Side-chain changes in a minibinder against a fungal translationally-controlled tumor protein homolog

The binder covers a surface of the fungal translationally-controlled tumor protein homolog made up of a charged helical patch, a protruding loop and neighboring strands. All structures and binding changes described here are computed from modelled interfaces, and none is measured.

Target sequence: MLLYKDVISGDELISDAYSLKEVDDVVYEVNCDMVQIKPGEVDIGANPSAEENEEVLEDGVETVNNVVYSFRLVPTSYTKKDYQLYLKGYMKKLREYLQVHSPDRVEAFEKGVTAFVKKILANFKDYDFYVGESMNPDGMVVLLNYREDGVTPYMIFFKDGLKEEKL

Starting binder, 77 residues: DIIELLFDEVMKLVKGYISEELRKKVKEEFKEEEEDEEDASRFYKRIAKILRKYFPNYKDFEKIAKKLFKFYKELQQ

Here is the predicted structure of the unmutated complex.
């Protein structure tokens, strides 16, 4: 299993247990599912039989995004101006990282992110924002959007901001 | 006009799923997005976002949003 960590913060952001779709040589998109959880029951050894399923868990049950829950991503908010300021700093730090570790990626990263950010800013109200568990202000901001049906959530990760770790 | 048709359909579809008080909030947010949004395609996603916020559970939201999306796609033909 490959774990993808933030190259800046070291936070665990996603893994190959999820289907990562590379888009425009700049991001991974991951379709999410809205799943039900009951606080404090994650370690029940009980068999998930039909009798113990959805009908029993009406009260105290939360519906959560499976990726957000699994990687303990933390919701945050941005104005358009603050997001642009964040990106300026993030791109600078990531460029410096890439110049040392993957210099052949620098040009593609800068062109791809510039084009992608233009799309984000044009549709800014569509996005929700998450940070890794450490809430490192310099780390990657993970984006949440919905497919055109308004129902299917997906999350967006900057490809060049991730490093792989084999488990 | 496509926006007015979407609004009318939203109010019909949410009847019985959310309280009268929450329906008023949906109406207020809908009018704010109508004033700011010229593109009907982006307007649908804004409506879906408003509905996600106010439905008591995701399965009811999903059911209604799928009906609304089908209605929206038919309006674009």
């Amino acid at each position: 299993m490959l774990l993808y960590k933030d190259v800046i913060s070291g936070d665990e952001l996603i893994s190959d247990a999820y289907s990562l779709k590379e888009v425009d040589d700049v991001v991974y998109e991951v379709n999410c599912d809205m799943v039900q959880i009951k606080p404090g029951e994650v370690d029940i050894g009980a068999n998930p039989s039909a009798e113990e399923n959805e009908e029993v868990l009406e009260d105290g049950v939360e519906t959560v995004n499976n990726v957000v829950y699994s990687f303990r991503l933390v919701p945050t908010s941005y104005t358009k101006k603050d997001y642009q300021l964040y990106l300026k700093g993030y791109m600078k730090k990531l460029r410096e990282y890439l110049q040392v570790h993957s210099p052949d990626r620098v040009e593609a990263f800068e062109k791809g992110v510039t084009a992608f950010v233009k799309k984000i800013l044009a549709n800014f109200k569509d996005y929700d924002f998450y940070v890794g568990e450490s809430m490192n202000p310099d780390g990657m901001v993970v984006l949440l959007n919905y497919r055109e049906d308004g129902v299917t959530p997906y999350m967006i990760f900057f490809k060049d901001g991730l490093k792989e770790e084999k488990l | 006009d496509i926006i007015e048709l979407l609004f009318d359909e939203v109010m019909k579809l949410v009847k019985g799923y959310i309280s009268e008080e929450l329906r008023k909030k949906v109406k207020e947010e809908f009018k704010e997005e109508e004033e700011d949004e010229e593109d009907a395609s982006r307007f649908y996603k804004r409506i879906a976002k408003i509905l996600r916020k106010y439905f008591p559970n995701y399965k009811d939201f999903e059911k209604i949003a799928k009906k609304l999306f089908k209605f929206y796609k038919e309006l674009q033909q």

The target's helical patch presents Lys125 and Asp126, its loop runs from Arg147 to Val151, and its strands contribute Met34, Thr63, Asn145 and Tyr146. The binder meets them with its second, third and fourth helices. Every change is made in the binder, and each variant is compared with the template, the best design up to that point.

Leucine in place of Arg46 and alanine in place of Phe69 likely mean worse binding. Arg46, in the third helix, lies against target Lys125 and forms a salt bridge with Asp126, while Phe69, in the fourth, rests on target Glu148 and Asp149. Neither replacement keeps a steady contact. Binder Arg42 takes over the bridge to Asp126 but releases the backbone of target Ala122, and binder Lys49 loses its bridge to target Asp128.

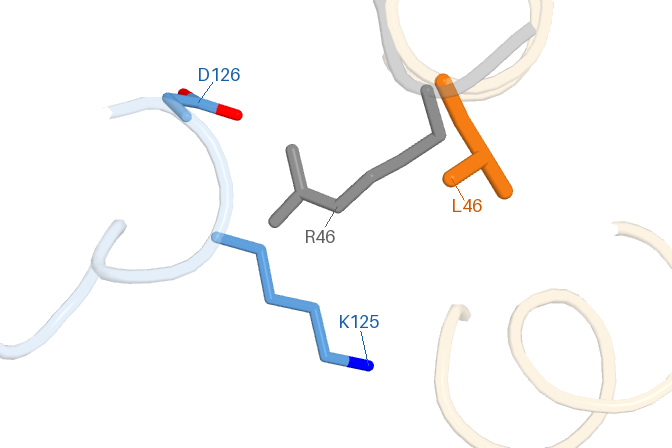
Leucine in place of Arg46 near target Lys125 and Asp126, with the old side chain gray, the new one orange and target residues blue. In every panel, a dashed line is a polar contact in that particular model; the text counts only contacts that most of the models share.

For leucine in place of Ile18, lysine in place of Pro56 and threonine in place of Ala65, the model expects binding to rise. Loop position 18 makes no steady contact either way, and Lys56, also in a loop, only grazes target Leu57. In the fourth helix, Thr65 packs against target Val151, which alanine scarcely reaches. Its branched side chain plausibly fills a gap, although its contribution is not isolated. This variant becomes the template.

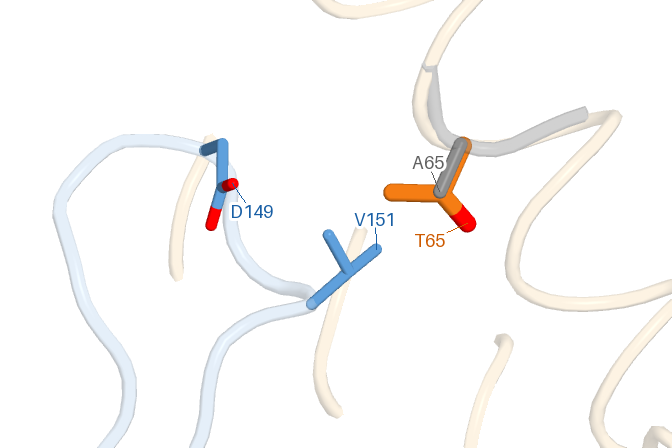
Threonine in place of Ala65 near target Asp149 and Val151, with the old binder laid onto the new pose.

Tryptophan in place of Glu33, lysine in place of Arg46 and methionine in place of Tyr58 appear highly detrimental to predicted binding. The model cannot place this variant reliably, so only the old contacts can be read. Glu33, in the second helix, pairs with target Lys125, which tryptophan cannot do by charge. Tyr58, in the fourth, covers target Met34 and Thr63 and hydrogen bonds to the Val151 backbone, and methionine lacks both its ring and its hydroxyl.

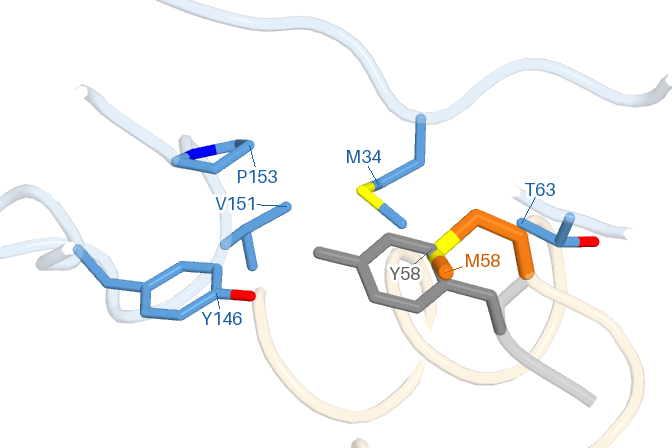
Methionine in place of Tyr58 among target Met34, Thr63, Tyr146, Val151 and Pro153.

With valine in place of Ala48, leucine in place of Phe61 and leucine in place of Glu62, the modelled complex seems much more loosely bound. Val48 still sits on target Gly150 and Leu62 gains packing on Val151, but Leu61 loses the phenylalanine's contact with that valine. Hydrogen bonds from binder Arg52 to target Tyr146 and from binder Tyr58 to the Val151 backbone also disappear, suggesting a poorer fit around the loop.

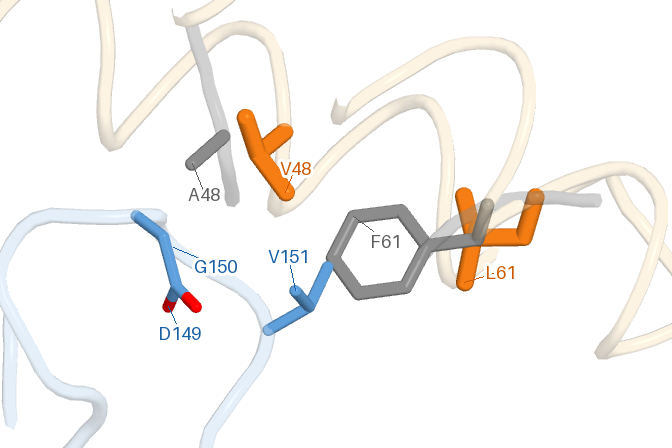
Valine in place of Ala48 and leucine in place of Phe61 beside target Asp149, Gly150 and Val151.

Tyrosine in place of Arg46 and asparagine in place of Lys49 leave the predicted hold on the target about as it was. Tyr46 makes no steady contact, and Asn49 merely brushes target Asp126, whereas the lysine hydrogen bonds to the Lys125 backbone. Binder Arg52 also loses its bond to target Tyr146. Binder Arg42 again bridges to Asp126, which may offset these losses. The template is kept.

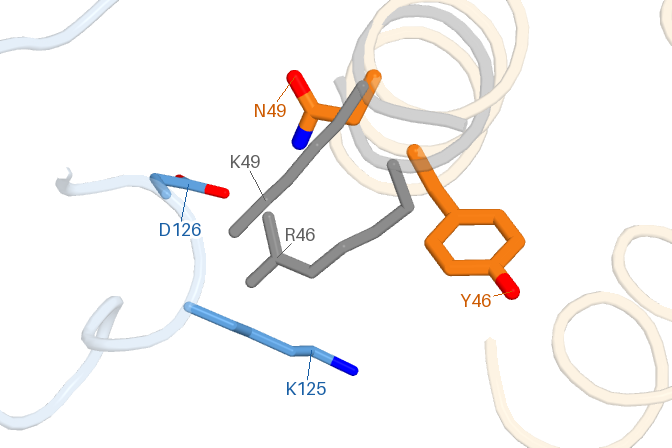
Tyrosine in place of Arg46 and asparagine in place of Lys49 near target Lys125 and Asp126.

Model output for isoleucine in place of Arg46, tyrosine in place of Lys56 and arginine in place of Phe61 shows severely impaired binding, with no dependable pose. Isoleucine cannot pair with target Asp126, but the preceding variant tolerates losing that bridge from position 46. A likelier cause is the charge introduced where Phe61 meets nonpolar target Val151, though Tyr56 may also contribute.

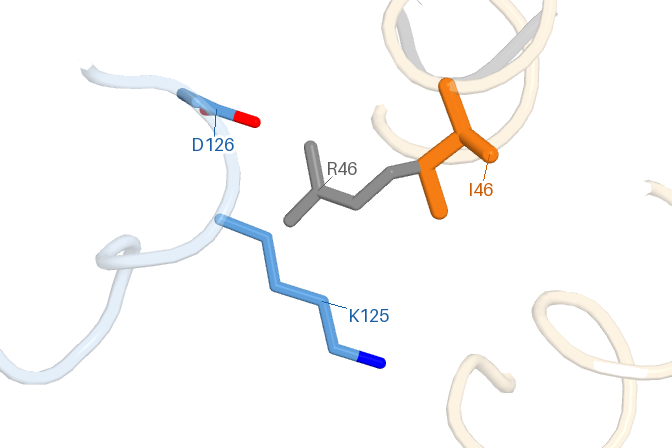
Isoleucine in place of Arg46 near target Lys125 and Asp126.

Phenylalanine in place of Tyr44, lysine in place of Phe61 and arginine in place of Phe69 likely give far worse binding. The variant's position on the target is uncertain. Tyr44, in the third helix, lies on target Asp149 and hydrogen bonds to its backbone, a bond phenylalanine cannot make. The other changes exchange two rings that pack on the target loop for flexible, charged chains.

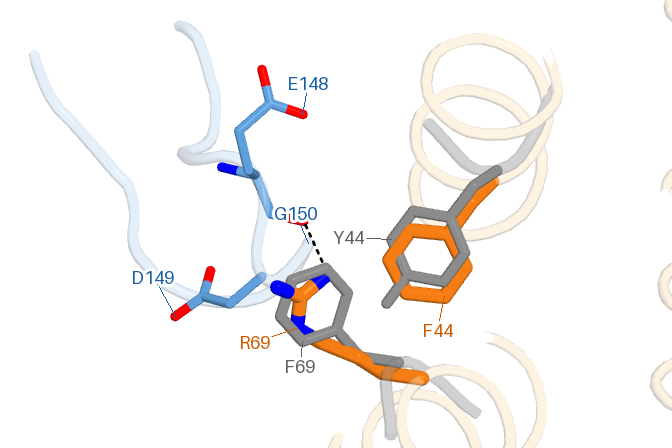
Phenylalanine in place of Tyr44 and arginine in place of Phe69 beside target Glu148, Asp149 and Gly150.

For tyrosine in place of Lys56 and arginine in place of Glu62, the model expects binding to fall sharply and finds no convincing arrangement. The original residues touch target Leu57 and Val151, respectively, only lightly, so lost contacts do not explain the result. Reversing the charge at position 62 could disturb the binder's own lysine-rich fourth helix.

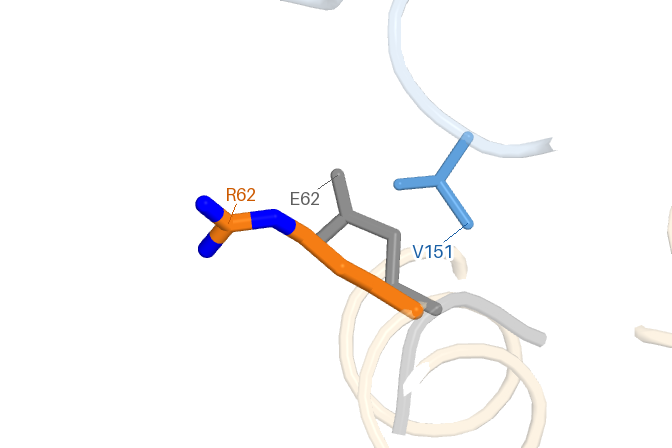
Arginine in place of Glu62 near target Val151.

Glutamate in place of Arg46, isoleucine in place of Arg52 and phenylalanine in place of Tyr58 appear very damaging to predicted binding, and the pose is unresolved. Glu46 would put a negative charge beside target Asp126. Isoleucine cannot reproduce the hydrogen bonds from Arg52 to target Tyr146 and the Gly150 backbone, and Phe58 lacks the hydroxyl for bonding to the Val151 backbone.

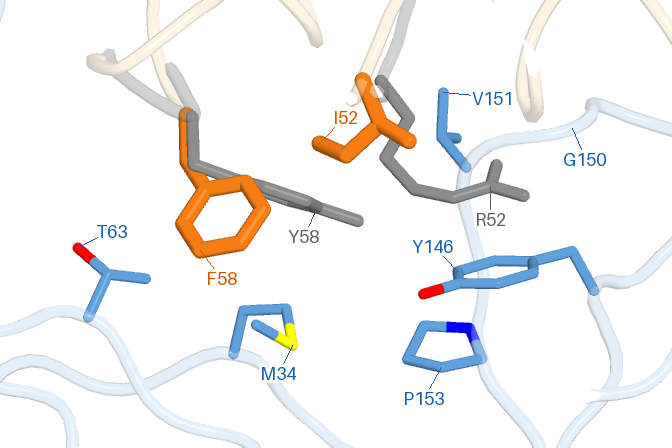
Phenylalanine in place of Tyr58 and isoleucine in place of Arg52 near target Met34, Thr63, Tyr146, Gly150 and Val151, with the variant laid onto the earlier design's pose.

With tyrosine in place of Lys56, tyrosine in place of Lys59 and arginine in place of Phe69, the modelled complex seems far more loosely bound and has no settled geometry. The two lysines contribute little direct contact. The clearest loss is the Phe69 ring over target Glu148 and Asp149, although every variant carrying Tyr56 has also fared badly.

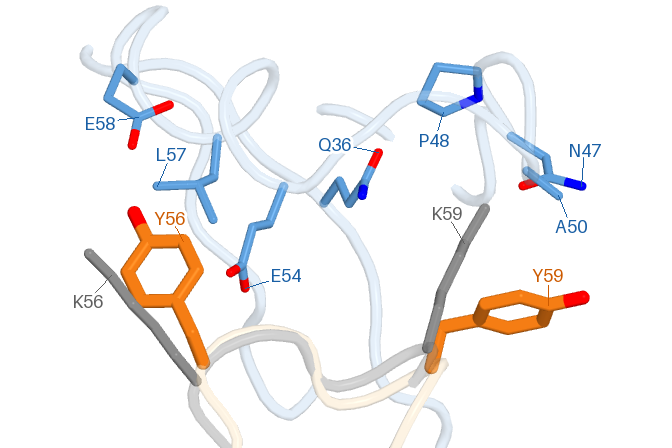
Tyrosines in place of Lys56 and Lys59 near target residues including Glu54, Leu57 and Glu58, with the variant laid onto the earlier design's pose.

Glutamine in place of Arg46 and tryptophan in place of Tyr58 leave the predicted hold on the target tighter. Gln46 keeps the packing on target Lys125 and hydrogen bonds to Asp126, while binder Arg42 supplies the salt bridge. Trp58 gives up the backbone hydrogen bond but packs on target Val151 as well as Met34 and Thr63. The broader ring and the shared engagement of Asp126 may together outweigh the loss of that bond and of the one from binder Arg52 to target Tyr146. Both changes enter the template.

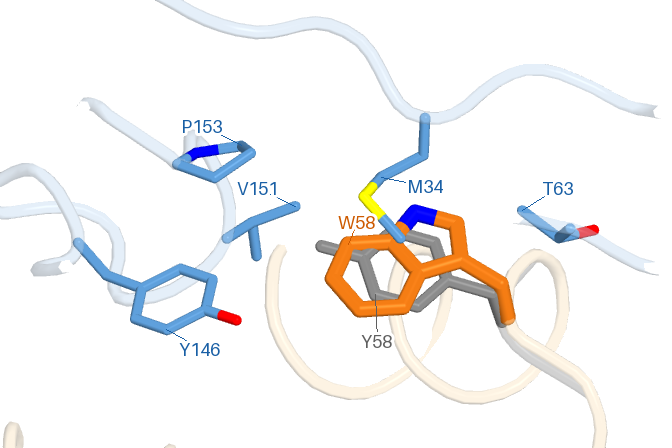
Tryptophan in place of Tyr58 among target Met34, Thr63, Tyr146, Val151 and Pro153.

Model output for phenylalanine in place of Tyr44 and tyrosine in place of Asp60 indicates impaired binding. Phe44 stays against target Asp149 but cannot bond to its backbone, and the salt bridge from binder Lys73 to target Glu148 is lost. Tyr60, in the fourth helix, reaches target Glu55 where aspartate has no steady partner, apparently without making up the difference.

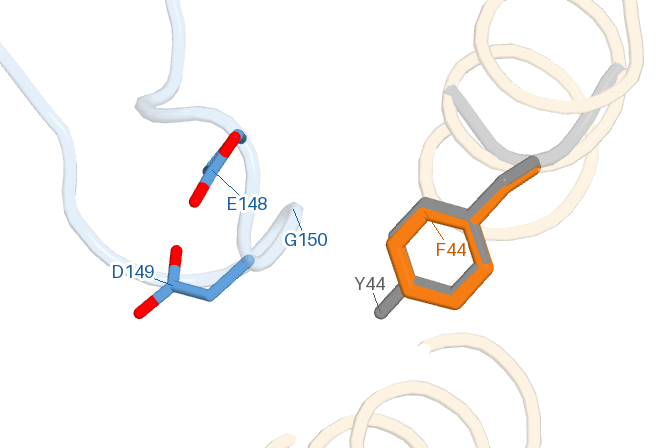
Phenylalanine in place of Tyr44 beside target Glu148, Asp149 and Gly150, with the old binder laid onto the new pose.

Lysine in place of Arg42 and tyrosine in place of Asp60 likely mean worse binding. Lys42 keeps the charge but loses the bridge to target Asp126, only skimming Ala122 and Asn123, perhaps because it lacks arginine's reach and forked tip. Tyr60 lies on target Glu54 and Glu55 and hydrogen bonds to the backbone of Asn53 and Glu54, yet these additions bring no net gain.

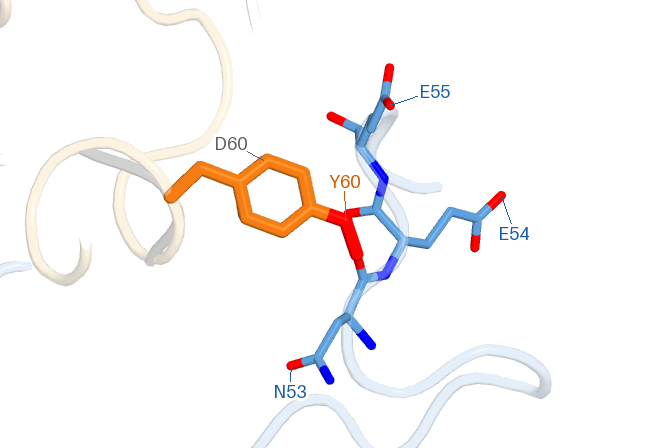
Tyrosine in place of Asp60 near target Asn53, Glu54 and Glu55, with the old binder laid onto the new pose.

For tryptophan in place of Tyr44 and glutamate in place of Lys49, the model expects binding to drop steeply and offers no trustworthy pose. Tryptophan may be too bulky for the tyrosine's site on target Asp149. Glutamate cannot donate the lysine's hydrogen bond to the target Lys125 backbone, and it brings negative charge near Asp126 and Asp128.

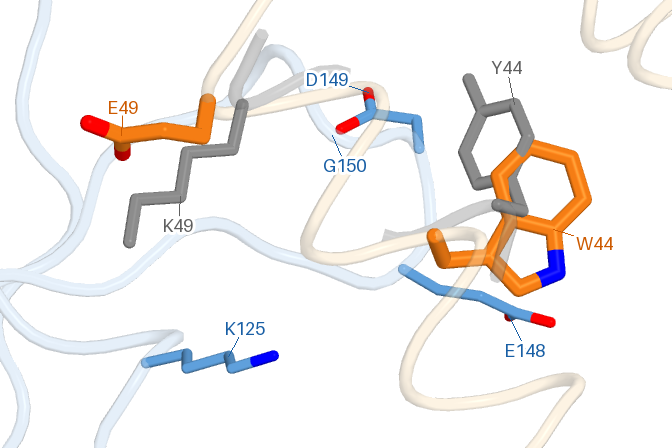
Tryptophan in place of Tyr44 and glutamate in place of Lys49 near target Lys125, Glu148, Asp149 and Gly150, with the variant laid onto the earlier design's pose.

Histidine in place of Arg42 and arginine in place of Phe69 appear strongly detrimental to predicted binding. His42 hardly reaches target Asp126. Arg69 rests on target Asp149 but leaves Glu148, forming a salt bridge with neither, and binder Lys73 loses its bridge to Glu148. New contacts from binder Lys45 to target Asp126 and from binder Trp58 to target Tyr146 seem insufficient to compensate.

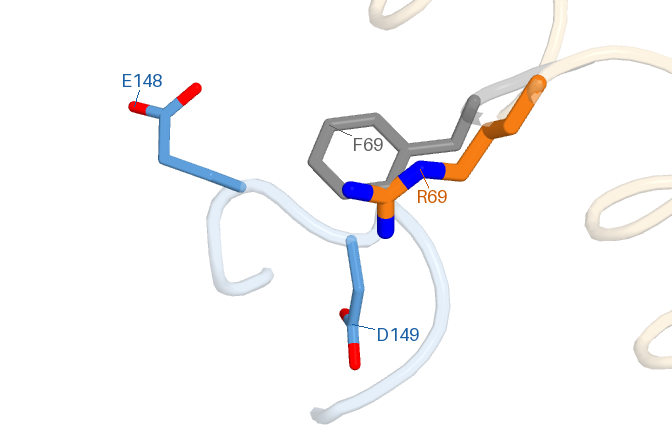
Arginine in place of Phe69 beside target Glu148 and Asp149.

With aspartate in place of Lys49 and threonine in place of Phe61, the modelled complex seems much more loosely bound, and its arrangement is unclear. Threonine is probably too small to cover target Val151 as the ring does. Since the variant with neutral Asn49 holds level, any penalty from Asp49 may owe more to repulsion by target Asp126 than to the lost hydrogen bond.

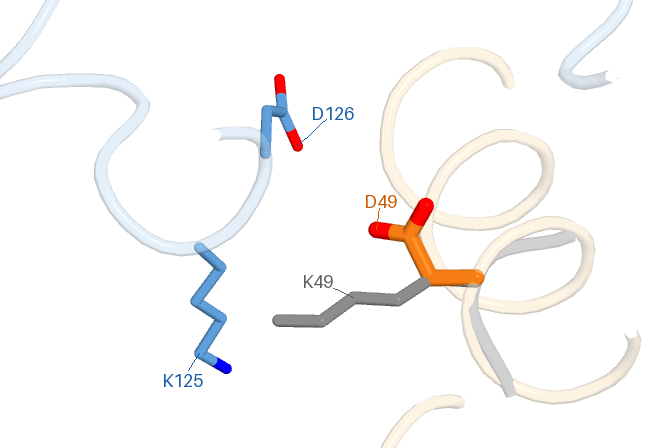
Aspartate in place of Lys49 near target Lys125 and Asp126, with the variant laid onto the earlier design's pose.

Leucine in place of Glu33 and valine in place of Phe61 leave the predicted hold far looser, without a reliable placement. Leucine removes one of the binder's two acidic partners for target Lys125. Valine, though nonpolar, offers target Val151 much less surface than phenylalanine, suggesting that size matters here too.

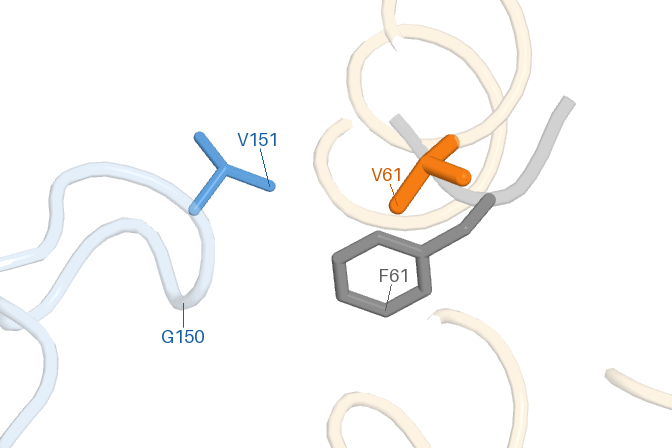
Valine in place of Phe61 near target Gly150 and Val151.

Model output for glycine in place of Ser19, phenylalanine in place of Tyr44 and tyrosine in place of Asp60 shows greatly impaired binding. As before, Phe44 loses the bond to the target Asp149 backbone and Tyr60 meets target Glu55. Here binder Trp58 and Glu62 also lose their packing on target Val151. Only Gly19 separates this variant from the earlier, less impaired pair. Loop position 19 has no steady target contact, so the added cost is presumably indirect, perhaps through greater flexibility.

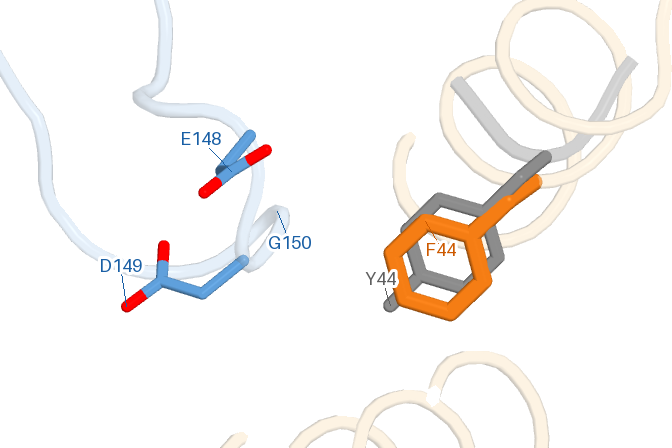
Phenylalanine in place of Tyr44 beside target Glu148, Asp149 and Gly150.

The best design overall is the template carrying Leu18, Gln46, Lys56, Trp58 and Thr65. It is predicted to bind far better than the starting design, and its interface is modelled with confidence.

Final binder: DIIELLFDEVMKLVKGYLSEELRKKVKEEFKEEEEDEEDASRFYKQIAKILRKYFKNWKDFEKITKKLFKFYKELQQ

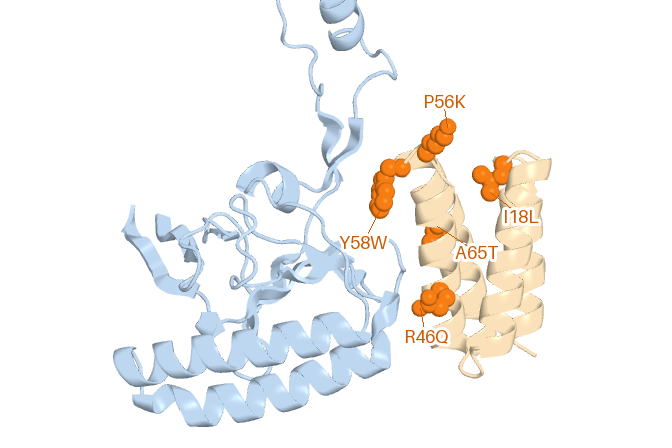
The whole final complex, with the target pale blue, the binder pale orange and side chains that differ from the start as orange spheres.

Because the changes come in groups, preferences at single positions remain inferences. The predictions favor close packing around target Val151, with a broad aromatic ring at binder position 58 that also covers target Met34 and Thr63, phenylalanine at 61 and threonine at 65, supported by binder Glu62 and Lys66. Along the rest of the target loop, they favor binder Tyr44 with its hydroxyl at Asp149, Phe69 over Glu148 and Asp149, Lys73 paired with Glu148, and small Ala48 against Gly150. Binder Lys45 and Arg52 supply hydrogen bond donors for target Asn145, Tyr146 and Gly150.

At the helical patch, the predictions favor complementary charges: binder Glu33 and Asp36 for target Lys125, and arginine at binder position 42 for target Asp126. Binder position 46 can then be neutral and polar, and 49 appears more tolerant of a neutral residue than an acidic one. The predictions weigh against smaller or charged replacements for binder Phe61 and Phe69, acids facing target Asp126, glycine at binder position 19, and tyrosine at 56 or 60, even when it adds contacts as Tyr60 does.